# A two-helix minibinder against Synechococcus thymidylate synthase

A tryptophan at the end of a helix is the landmark of this site on thymidylate synthase from an unclassified Synechococcus. It sits beside a tyrosine, with several arginines nearby, and the starting 63-residue minibinder laid two helices across this surface. All structures and binding changes here were computed by a model, and none was observed experimentally.

Target sequence: MVDLLPPALADGSGGVSQVLEDRESALQRRRDAEVLLAQFVRGQMTRHYWGHFAASLEDLGLLTGEHLEARVERGDGYSRLWLMPRRGGEAFLADVRLRGDRLERRLCRGDASSAAQGPSLGCPAGWNEFAAEEISNTWN

Starting binder: DLLKLSFDEIYDLEDEAMHKLKKEYDEAKAKGKSEEELEKIEKKMKEVLAIFNKVMDEKAKLN

Computed backbone of the complex, before any changes:
Amino acid sequence: MVDLLPPALADGSGGVSQVLEDRESALQRRRDAEVLLAQFVRGQMTRHYWGHFAASLEDLGLLTGEHLEARVERGDGYSRLWLMPRRGGEAFLADVRLRGDRLERRLCRGDASSAAQGPSLGCPAGWNEFAAEEISNTWN
Amino acid sequence: DLLKLSFDEIYDLEDEAMHKLKKEYDEAKAKGKSEEELEKIEKKMKEVLAIFNKVMDEKAKLN
């Protein structure tokens, strides 16, 4: 049984505590990123009604954290926010676009290593779409 | 009661209302309506956005 555990976990309580702290930090980064995606969606829908999508987070009055690099992509009838991790890990996408004369919204998350092949209408291959209800962390 | 709907359902209702008002605004502007008339339509759009912003804020608290 002990031979099936990573050496750091088998050898001390410090290793377990660090693993738990790293996991909580990653979950907090995910929540912060997903909140930013929701704010982007809200902002871009509003900007569209008053003319056109914003070209940057700065124009929307939004900032990303230190762990993610933000990139806004704007084209004919669409806008996307890519949140890419600076040191690997989970990445995120929000897409707000016109289908016909109505707005559609899509939220995606996945491994940054597979982000290079994002389709124009859906989540990148290997990523998962998620609902805005999932952003609210149900943990106390 | 809007709070019982999903976020996407609420967004779709907002988009329906705002699309209608935006079309009304664009048509009025194309016909050369006065600045006062255009401002009335803009006021309605701001009122709709304010309502949905409050609904979205309250729904986020429930989740």
């Amino acid at each position: 049984m002990v031979d099936l555990l990573p050496p750091a976990l088998a050898d001390g309580s410090g290793g377990v505590s660090q693993v738990l702290e790293d996991r909580e930090s990653a979950l907090q980064r995910r929540r912060d990123a997903e909140v930013l995606l929701a704010q982007f969606v809200r902002g871009q829908m509003t900007r569209h009604y008053w003319g056109h999508f914003a070209a940057s987070l700065e124009d929307l009055g939004l900032l990303t954290g230190e762990h993610l690099e933000a990139r806004v992509e704007r084209g004919d009838g669409y806008s996307r926010l890519w949140l890419m991790p600076r040191r690997g890990g989970e990445a995120f996408l929000a897409d707000v676009r016109l289908r016909g004369d109505r707005l559609e919204r899509r939220l995606c998350r996945g491994d940054a290593s597979s982000a290079a092949q994002g389709p124009s209408l859906g989540c990148p291959a290997g990523w998962n779409e998620f609902a805005a209800e999932e952003i609210s962390n149900t943990w106390n | 009661d809007l709070l019982k709907l999903s976020f996407d359902e609420i967004y779709d209702l907002e988009d329906e209302a705002m699309h209608k008002l935006k079309k009304e605004y664009d048509e009025a502007k194309a016909k050369g309506k006065s600045e006062e008339e255009l401002e009335k339509i803009e006021k309605k759009m701001k009122e709709v956005l304010a309502i949905f912003n409050k609904v979205m804020d309250e729904k986020a608290k429930l989740n």

That tryptophan was target W50, contacted by M45, K46 and L49 of the binder's helix 2. On helix 1, binder D8 and D12 paired with target R105, and D15 with R102. Binder E14 and N53 both reached target R42. Each step mutated the working design, meaning the best one so far.

## The aromatic patch and the neighbouring arginine

Step 1 made M18F and N53S, and the prediction placed it below the working design. Binder M18 had packed against target Y49, and the larger phenylalanine reached W50 as well. S53 kept the hydrogen bond to target R42 that asparagine had made. Elsewhere, binder E14 gained contact with Y49 while H19 lost its packing against R102. These contacts did not clearly explain the decline.

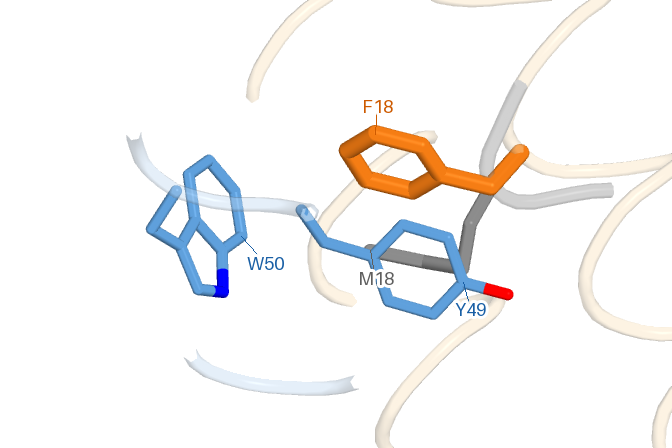
M18F beside target Y49 and W50, with the old side chain in gray, the new one in orange and target residues in blue. The close-ups each come from a single predicted structure, whose polar contacts are dashed; the text follows the consensus of the predictions, so the two can differ.

Step 2, M45E with N53V, was predicted to be strongly affinity-reducing. Binder E45 still lay against target W50, but brought a charge where methionine had offered a greasy surface. V53, with no polar side chain, only grazed R42. Binder D15 also lost its packing on target R102 and its hold on L103. Either mutation could have been costly, and a few new contacts along helix 1 did not compensate.

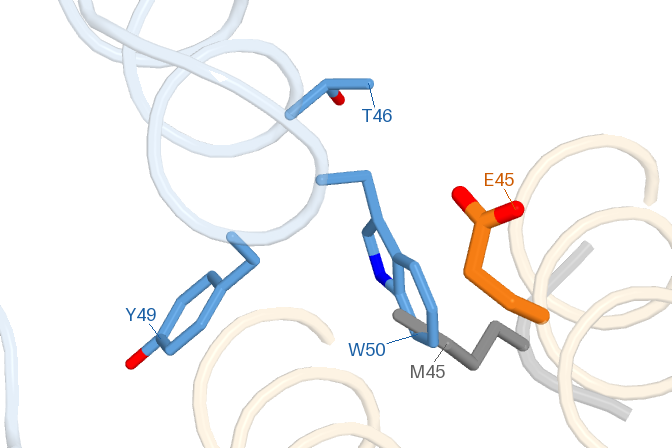
M45E near target T46, Y49 and W50.

## Along helix 1

After D8I and E16Q in step 3, computed affinity fell sharply. Binder D8 had formed a salt bridge with target R105, which isoleucine cannot do, whereas E16 had only brushed R102. The model found no reliable placement for this variant, so the missing charge pair is just a plausible cause.

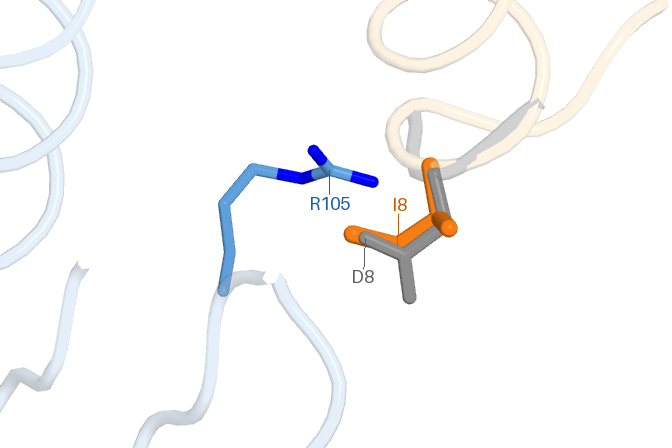
D8I beside target R105, with the variant laid onto the earlier design's pose.

With F7L and E16R in step 4, modelled engagement of the target was greatly reduced. Binder F7 had rested on target A132 and E133, with a backbone hydrogen bond to E133. Leucine offers less surface, and arginine at 16 would bring positive charge near target R102. The binding mode was too uncertain to check either idea.

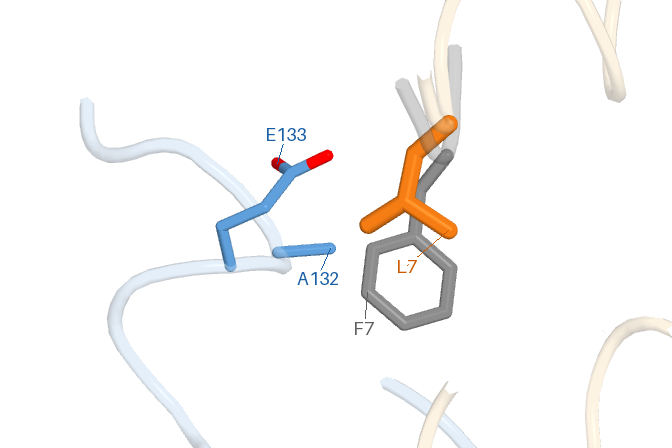
F7L beside target A132 and E133, with the variant overlaid on the earlier pose.

Per the model, E14P and E16Q in step 5 probably lowered affinity a great deal. Again no trustworthy pose emerged. Proline removed the acid that had paired with target R42 and, lacking a backbone NH, may have disrupted helix 1. Binder E16 had now changed in three poor variants, but never alone, so its role stayed open.

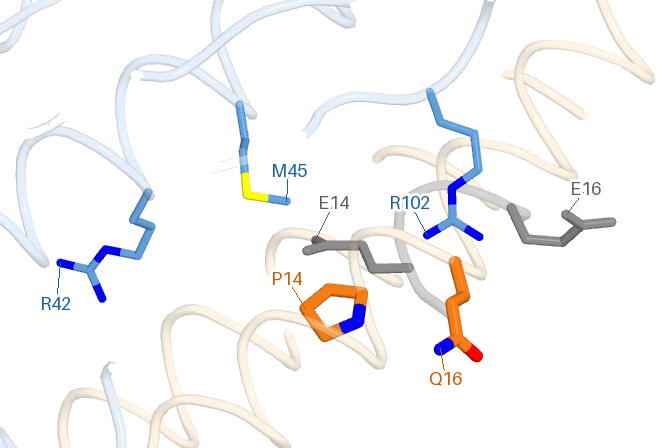
E14P and E16Q with target R42, M45 and R102.

## Around R42, R105 and E133

Predicted affinity after N53D and M56L in step 6 turned out higher. Binder N53 had hydrogen-bonded to target R42, and the similarly sized aspartate made this a salt bridge. L56 packed against the same arginine, which methionine had hardly reached. An arginine offers both a charged tip and a nonpolar stem, so the pair plausibly suited both parts, though their shares could not be separated. Binder N63 also gained a hydrogen bond to the backbone of target E133, while D15 lost packing on R102. Both mutations were carried forward.

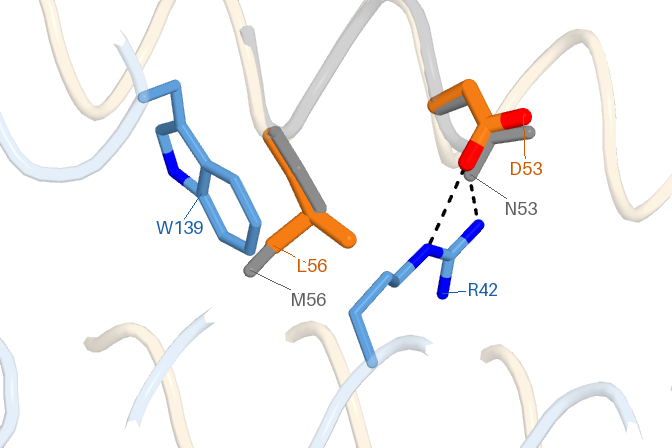
N53D and M56L with target R42 and W139.

The model ranked step 7, D8L with M18I, far below the new working design. Binder L8 traded the salt bridge for packing against target A38, R105 and L107, while I18 stayed on Y49 as methionine had. The whole binder shifted, and F7 lost its contacts with target A132 and E133. The added nonpolar contact apparently did not make up for the lost charge pair and displaced phenylalanine.

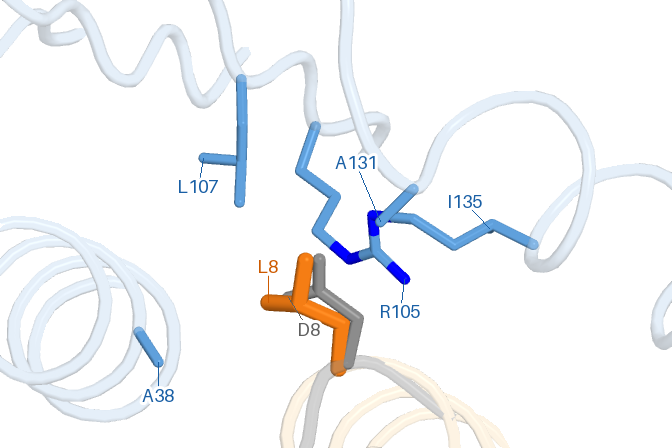
D8L among target A38, R105, L107, A131 and I135, with the old binder laid onto the new pose.

Step 8 introduced K59Y and N63Y, which came out as heavily affinity-reducing in the prediction. Binder K59 had been in marginal contact with target E133, and Y59 found no stable partner. N63 had packed on E133 and hydrogen-bonded to its backbone, whereas Y63 merely skimmed S136. The bulky rings seemed to give up a polar attachment without finding anywhere to settle.

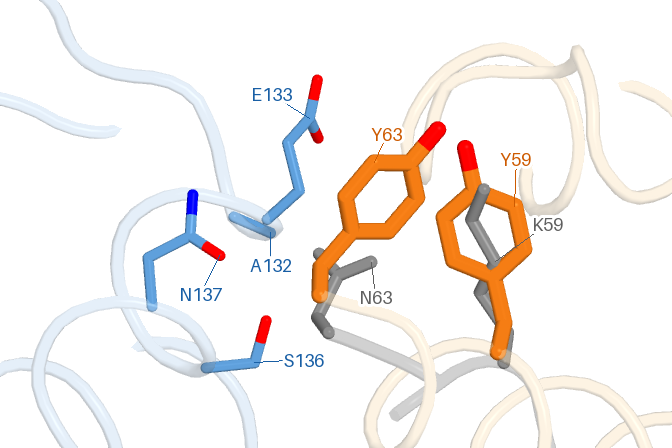
N63Y and K59Y near target A132, E133, S136 and N137.

Expected affinity dropped steeply with D8E and L49R in step 9, and the complex could not be modelled with confidence. Binder L49 had packed on target Y49 and W50, with a backbone hydrogen bond to R42. Arginine would put a positive charge into that nonpolar contact, close to R42. E8 kept the charge that had paired with target R105, but its extra length may have spoiled the geometry.

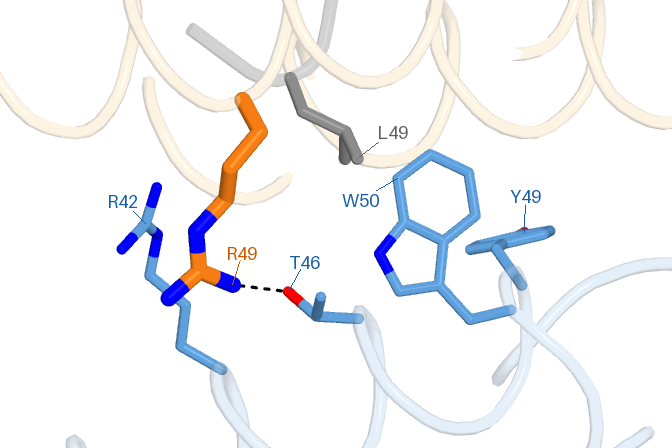
L49R with target R42, T46, Y49 and W50.

## The middle of helix 1 and the D101 loop

In step 10, E14F and H19D left predicted engagement much weaker. Binder F14 gave up the salt bridge to target R42 for a glancing contact with Y49. H19 had hydrogen-bonded to target D101 and packed on D101 and R102, whereas D19 put one negative charge next to another, a likely source of repulsion. Binder K23 picked up a salt bridge to D101, but Y11 lost its packing on R42 and N63 its hydrogen bond to E133.

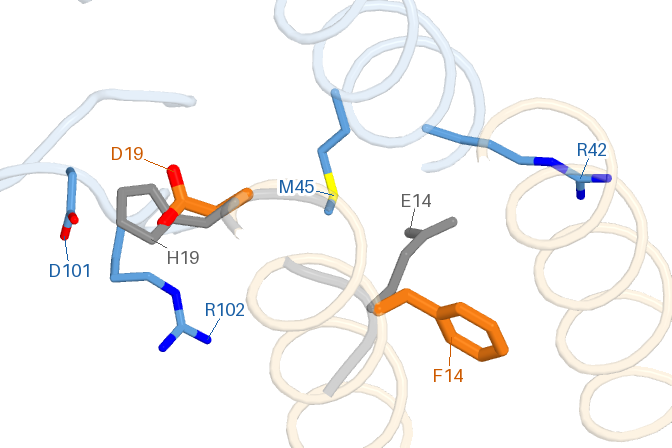
H19D and E14F with target R42, M45, D101 and R102.

According to the model, D12A and L56A in step 11 probably cost a lot of affinity. Binder D12 had been the second acid on target R105, and L56 had packed against R42. Alanine can supply neither the charge nor the reach. With no dependable pose, the two losses could not be weighed against each other.

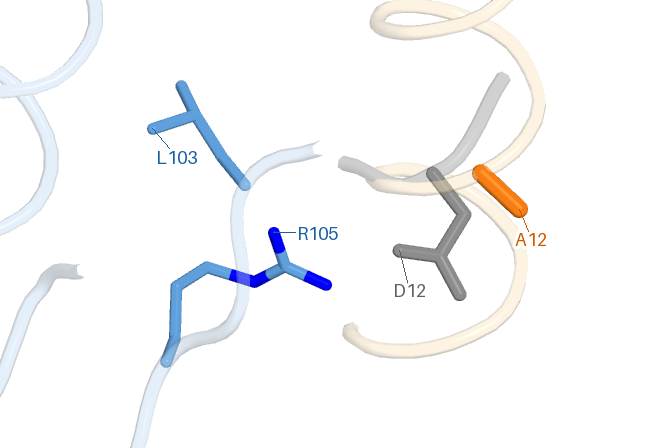
D12A near target L103 and R105, with the variant superposed on the earlier pose.

Computed affinity after E14K and H19S in step 12 was about unchanged, and the working design stayed. Binder K14 lost the R42 salt bridge and only lightly touched target M45, T46 and Y49. S19 replaced the histidine's contacts with a hydrogen bond to the backbone of target D101. Unless the mutations offset each other, the E14 salt bridge was dispensable, which suggests that step 10 suffered from the acid at 19 or the ring at 14.

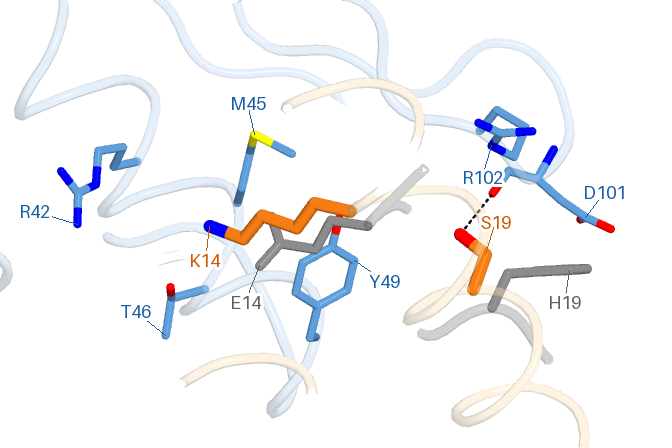
H19S and E14K with target R42, M45, T46, Y49, D101 and R102.

The prediction put step 13, H19T with K22R, above the working design. Binder T19 gave up the hydrogen bond to target D101 and sat loosely by Y49, D101 and R102. K22 had scarcely reached target Y49, but the longer arginine hydrogen-bonded to its backbone. Binder D15 also regained its packing on R102, perhaps helped by a smaller neighbour at 19. Both mutations were kept.

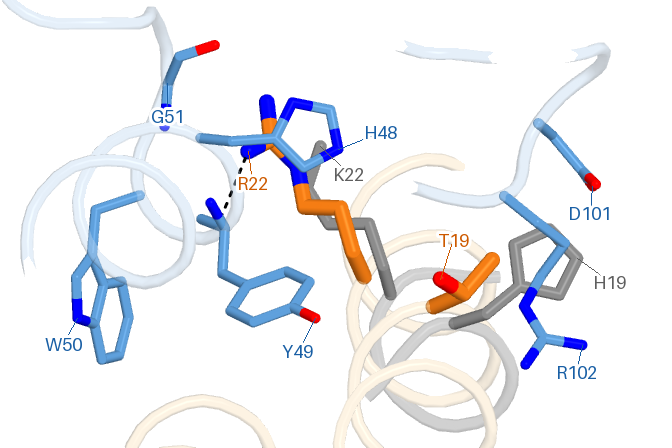
H19T and K22R near target H48, Y49, W50, G51, D101 and R102.

## The edges of the interface

Step 14, S6R with E42S, was modelled as roughly affinity-neutral. Binder R6 packed on target E133 and formed a salt bridge, where serine had made little contact. Binder S42 settled against W50, which glutamate had only grazed. The contacts did not explain the lack of gain, although exposed salt bridges often add little. Neither mutation was kept.

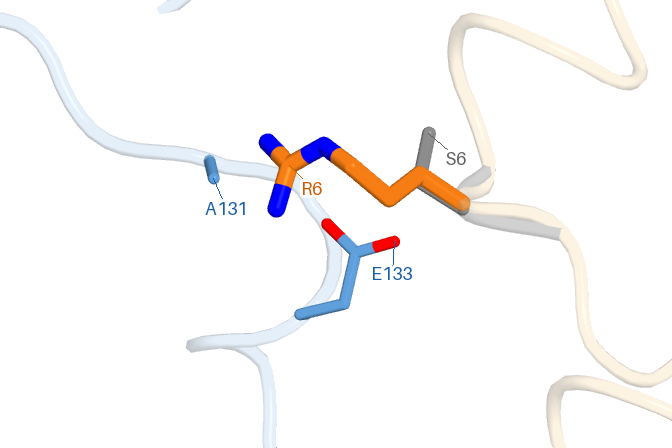
S6R beside target A131 and E133.

Predicted affinity was about maintained with D1S and R22K in step 15, so the working design stayed. Binder position 1 had no lasting target contact with either residue. Returning to lysine at 22 removed the hydrogen bond to the backbone of target Y49, and D15 lost its packing on that tyrosine. This hinted that the gain in step 13 owed more to T19 than to the arginine, though H19T was never tested alone.

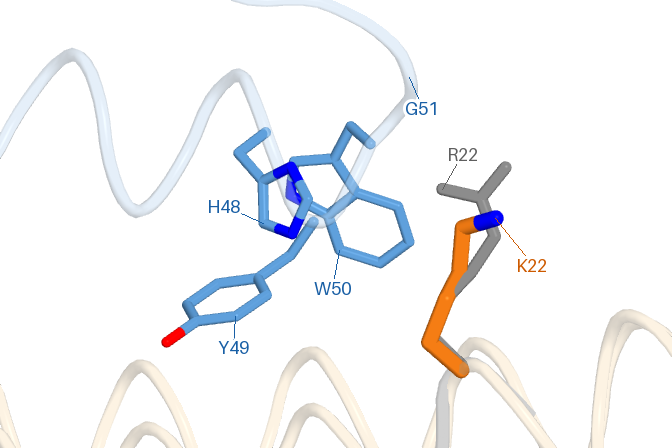
R22K near target H48, Y49, W50 and G51.

With F7I and D8T in step 16, computed engagement was reduced. Binder I7 kept the phenylalanine's contacts with target A132 and E133. T8 hydrogen-bonded to E133 in place of the salt bridge to R105. Binder S6 gained contacts with E133 and E14 paired with R42, but D53 lost a backbone hydrogen bond to R42 and D57 its salt bridge there. Weaker attachment at the two arginines may have outweighed the additions.

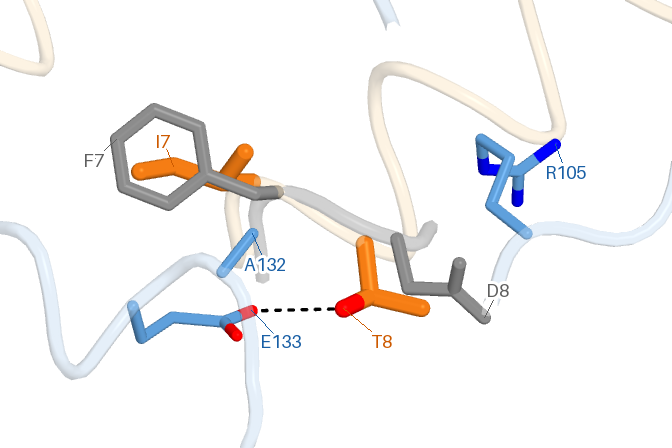
F7I and D8T with target R105, A132 and E133.

## What this target wants from a binder

The best design overall came from step 13 and carried H19T, K22R, N53D and M56L. It had a confidently modelled interface and was predicted to bind far better than the start.

Final binder: DLLKLSFDEIYDLEDEAMTKLRKEYDEAKAKGKSEEELEKIEKKMKEVLAIFDKVLDEKAKLN

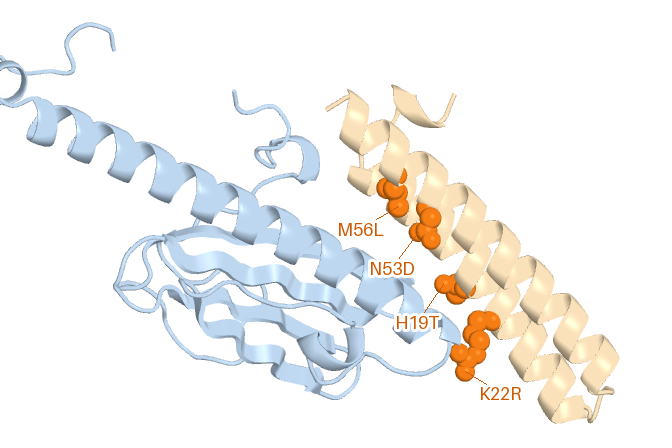
The final complex, with the target in pale blue, the binder in pale orange and side chains that differ from the start as orange spheres.

The predictions favor acids facing the target's arginines: binder D8 and D12 on R105, D15 on R102, and D53 and D57 on R42. Every variant that replaced D8 ranked lower, even with glutamate, though each carried a second mutation.

They also favor nonpolar packing around those charges. Binder L56 lay on target R42, F7 on A132 and E133, and Y11 across V41, R42, M45 and R105. Binder M18, M45 and L49 covered the target's Y49 and W50. A small, neutral, polar residue suited binder position 19, and N63 gave the tail a hold on target E133.

The predictions argue against an acid beside target D101, new charges at binder 45 or 49, proline within helix 1, tyrosines at 59 and 63, and trimming 12 and 56 to alanine. Since all mutations came in pairs, each of these cautions is an inference.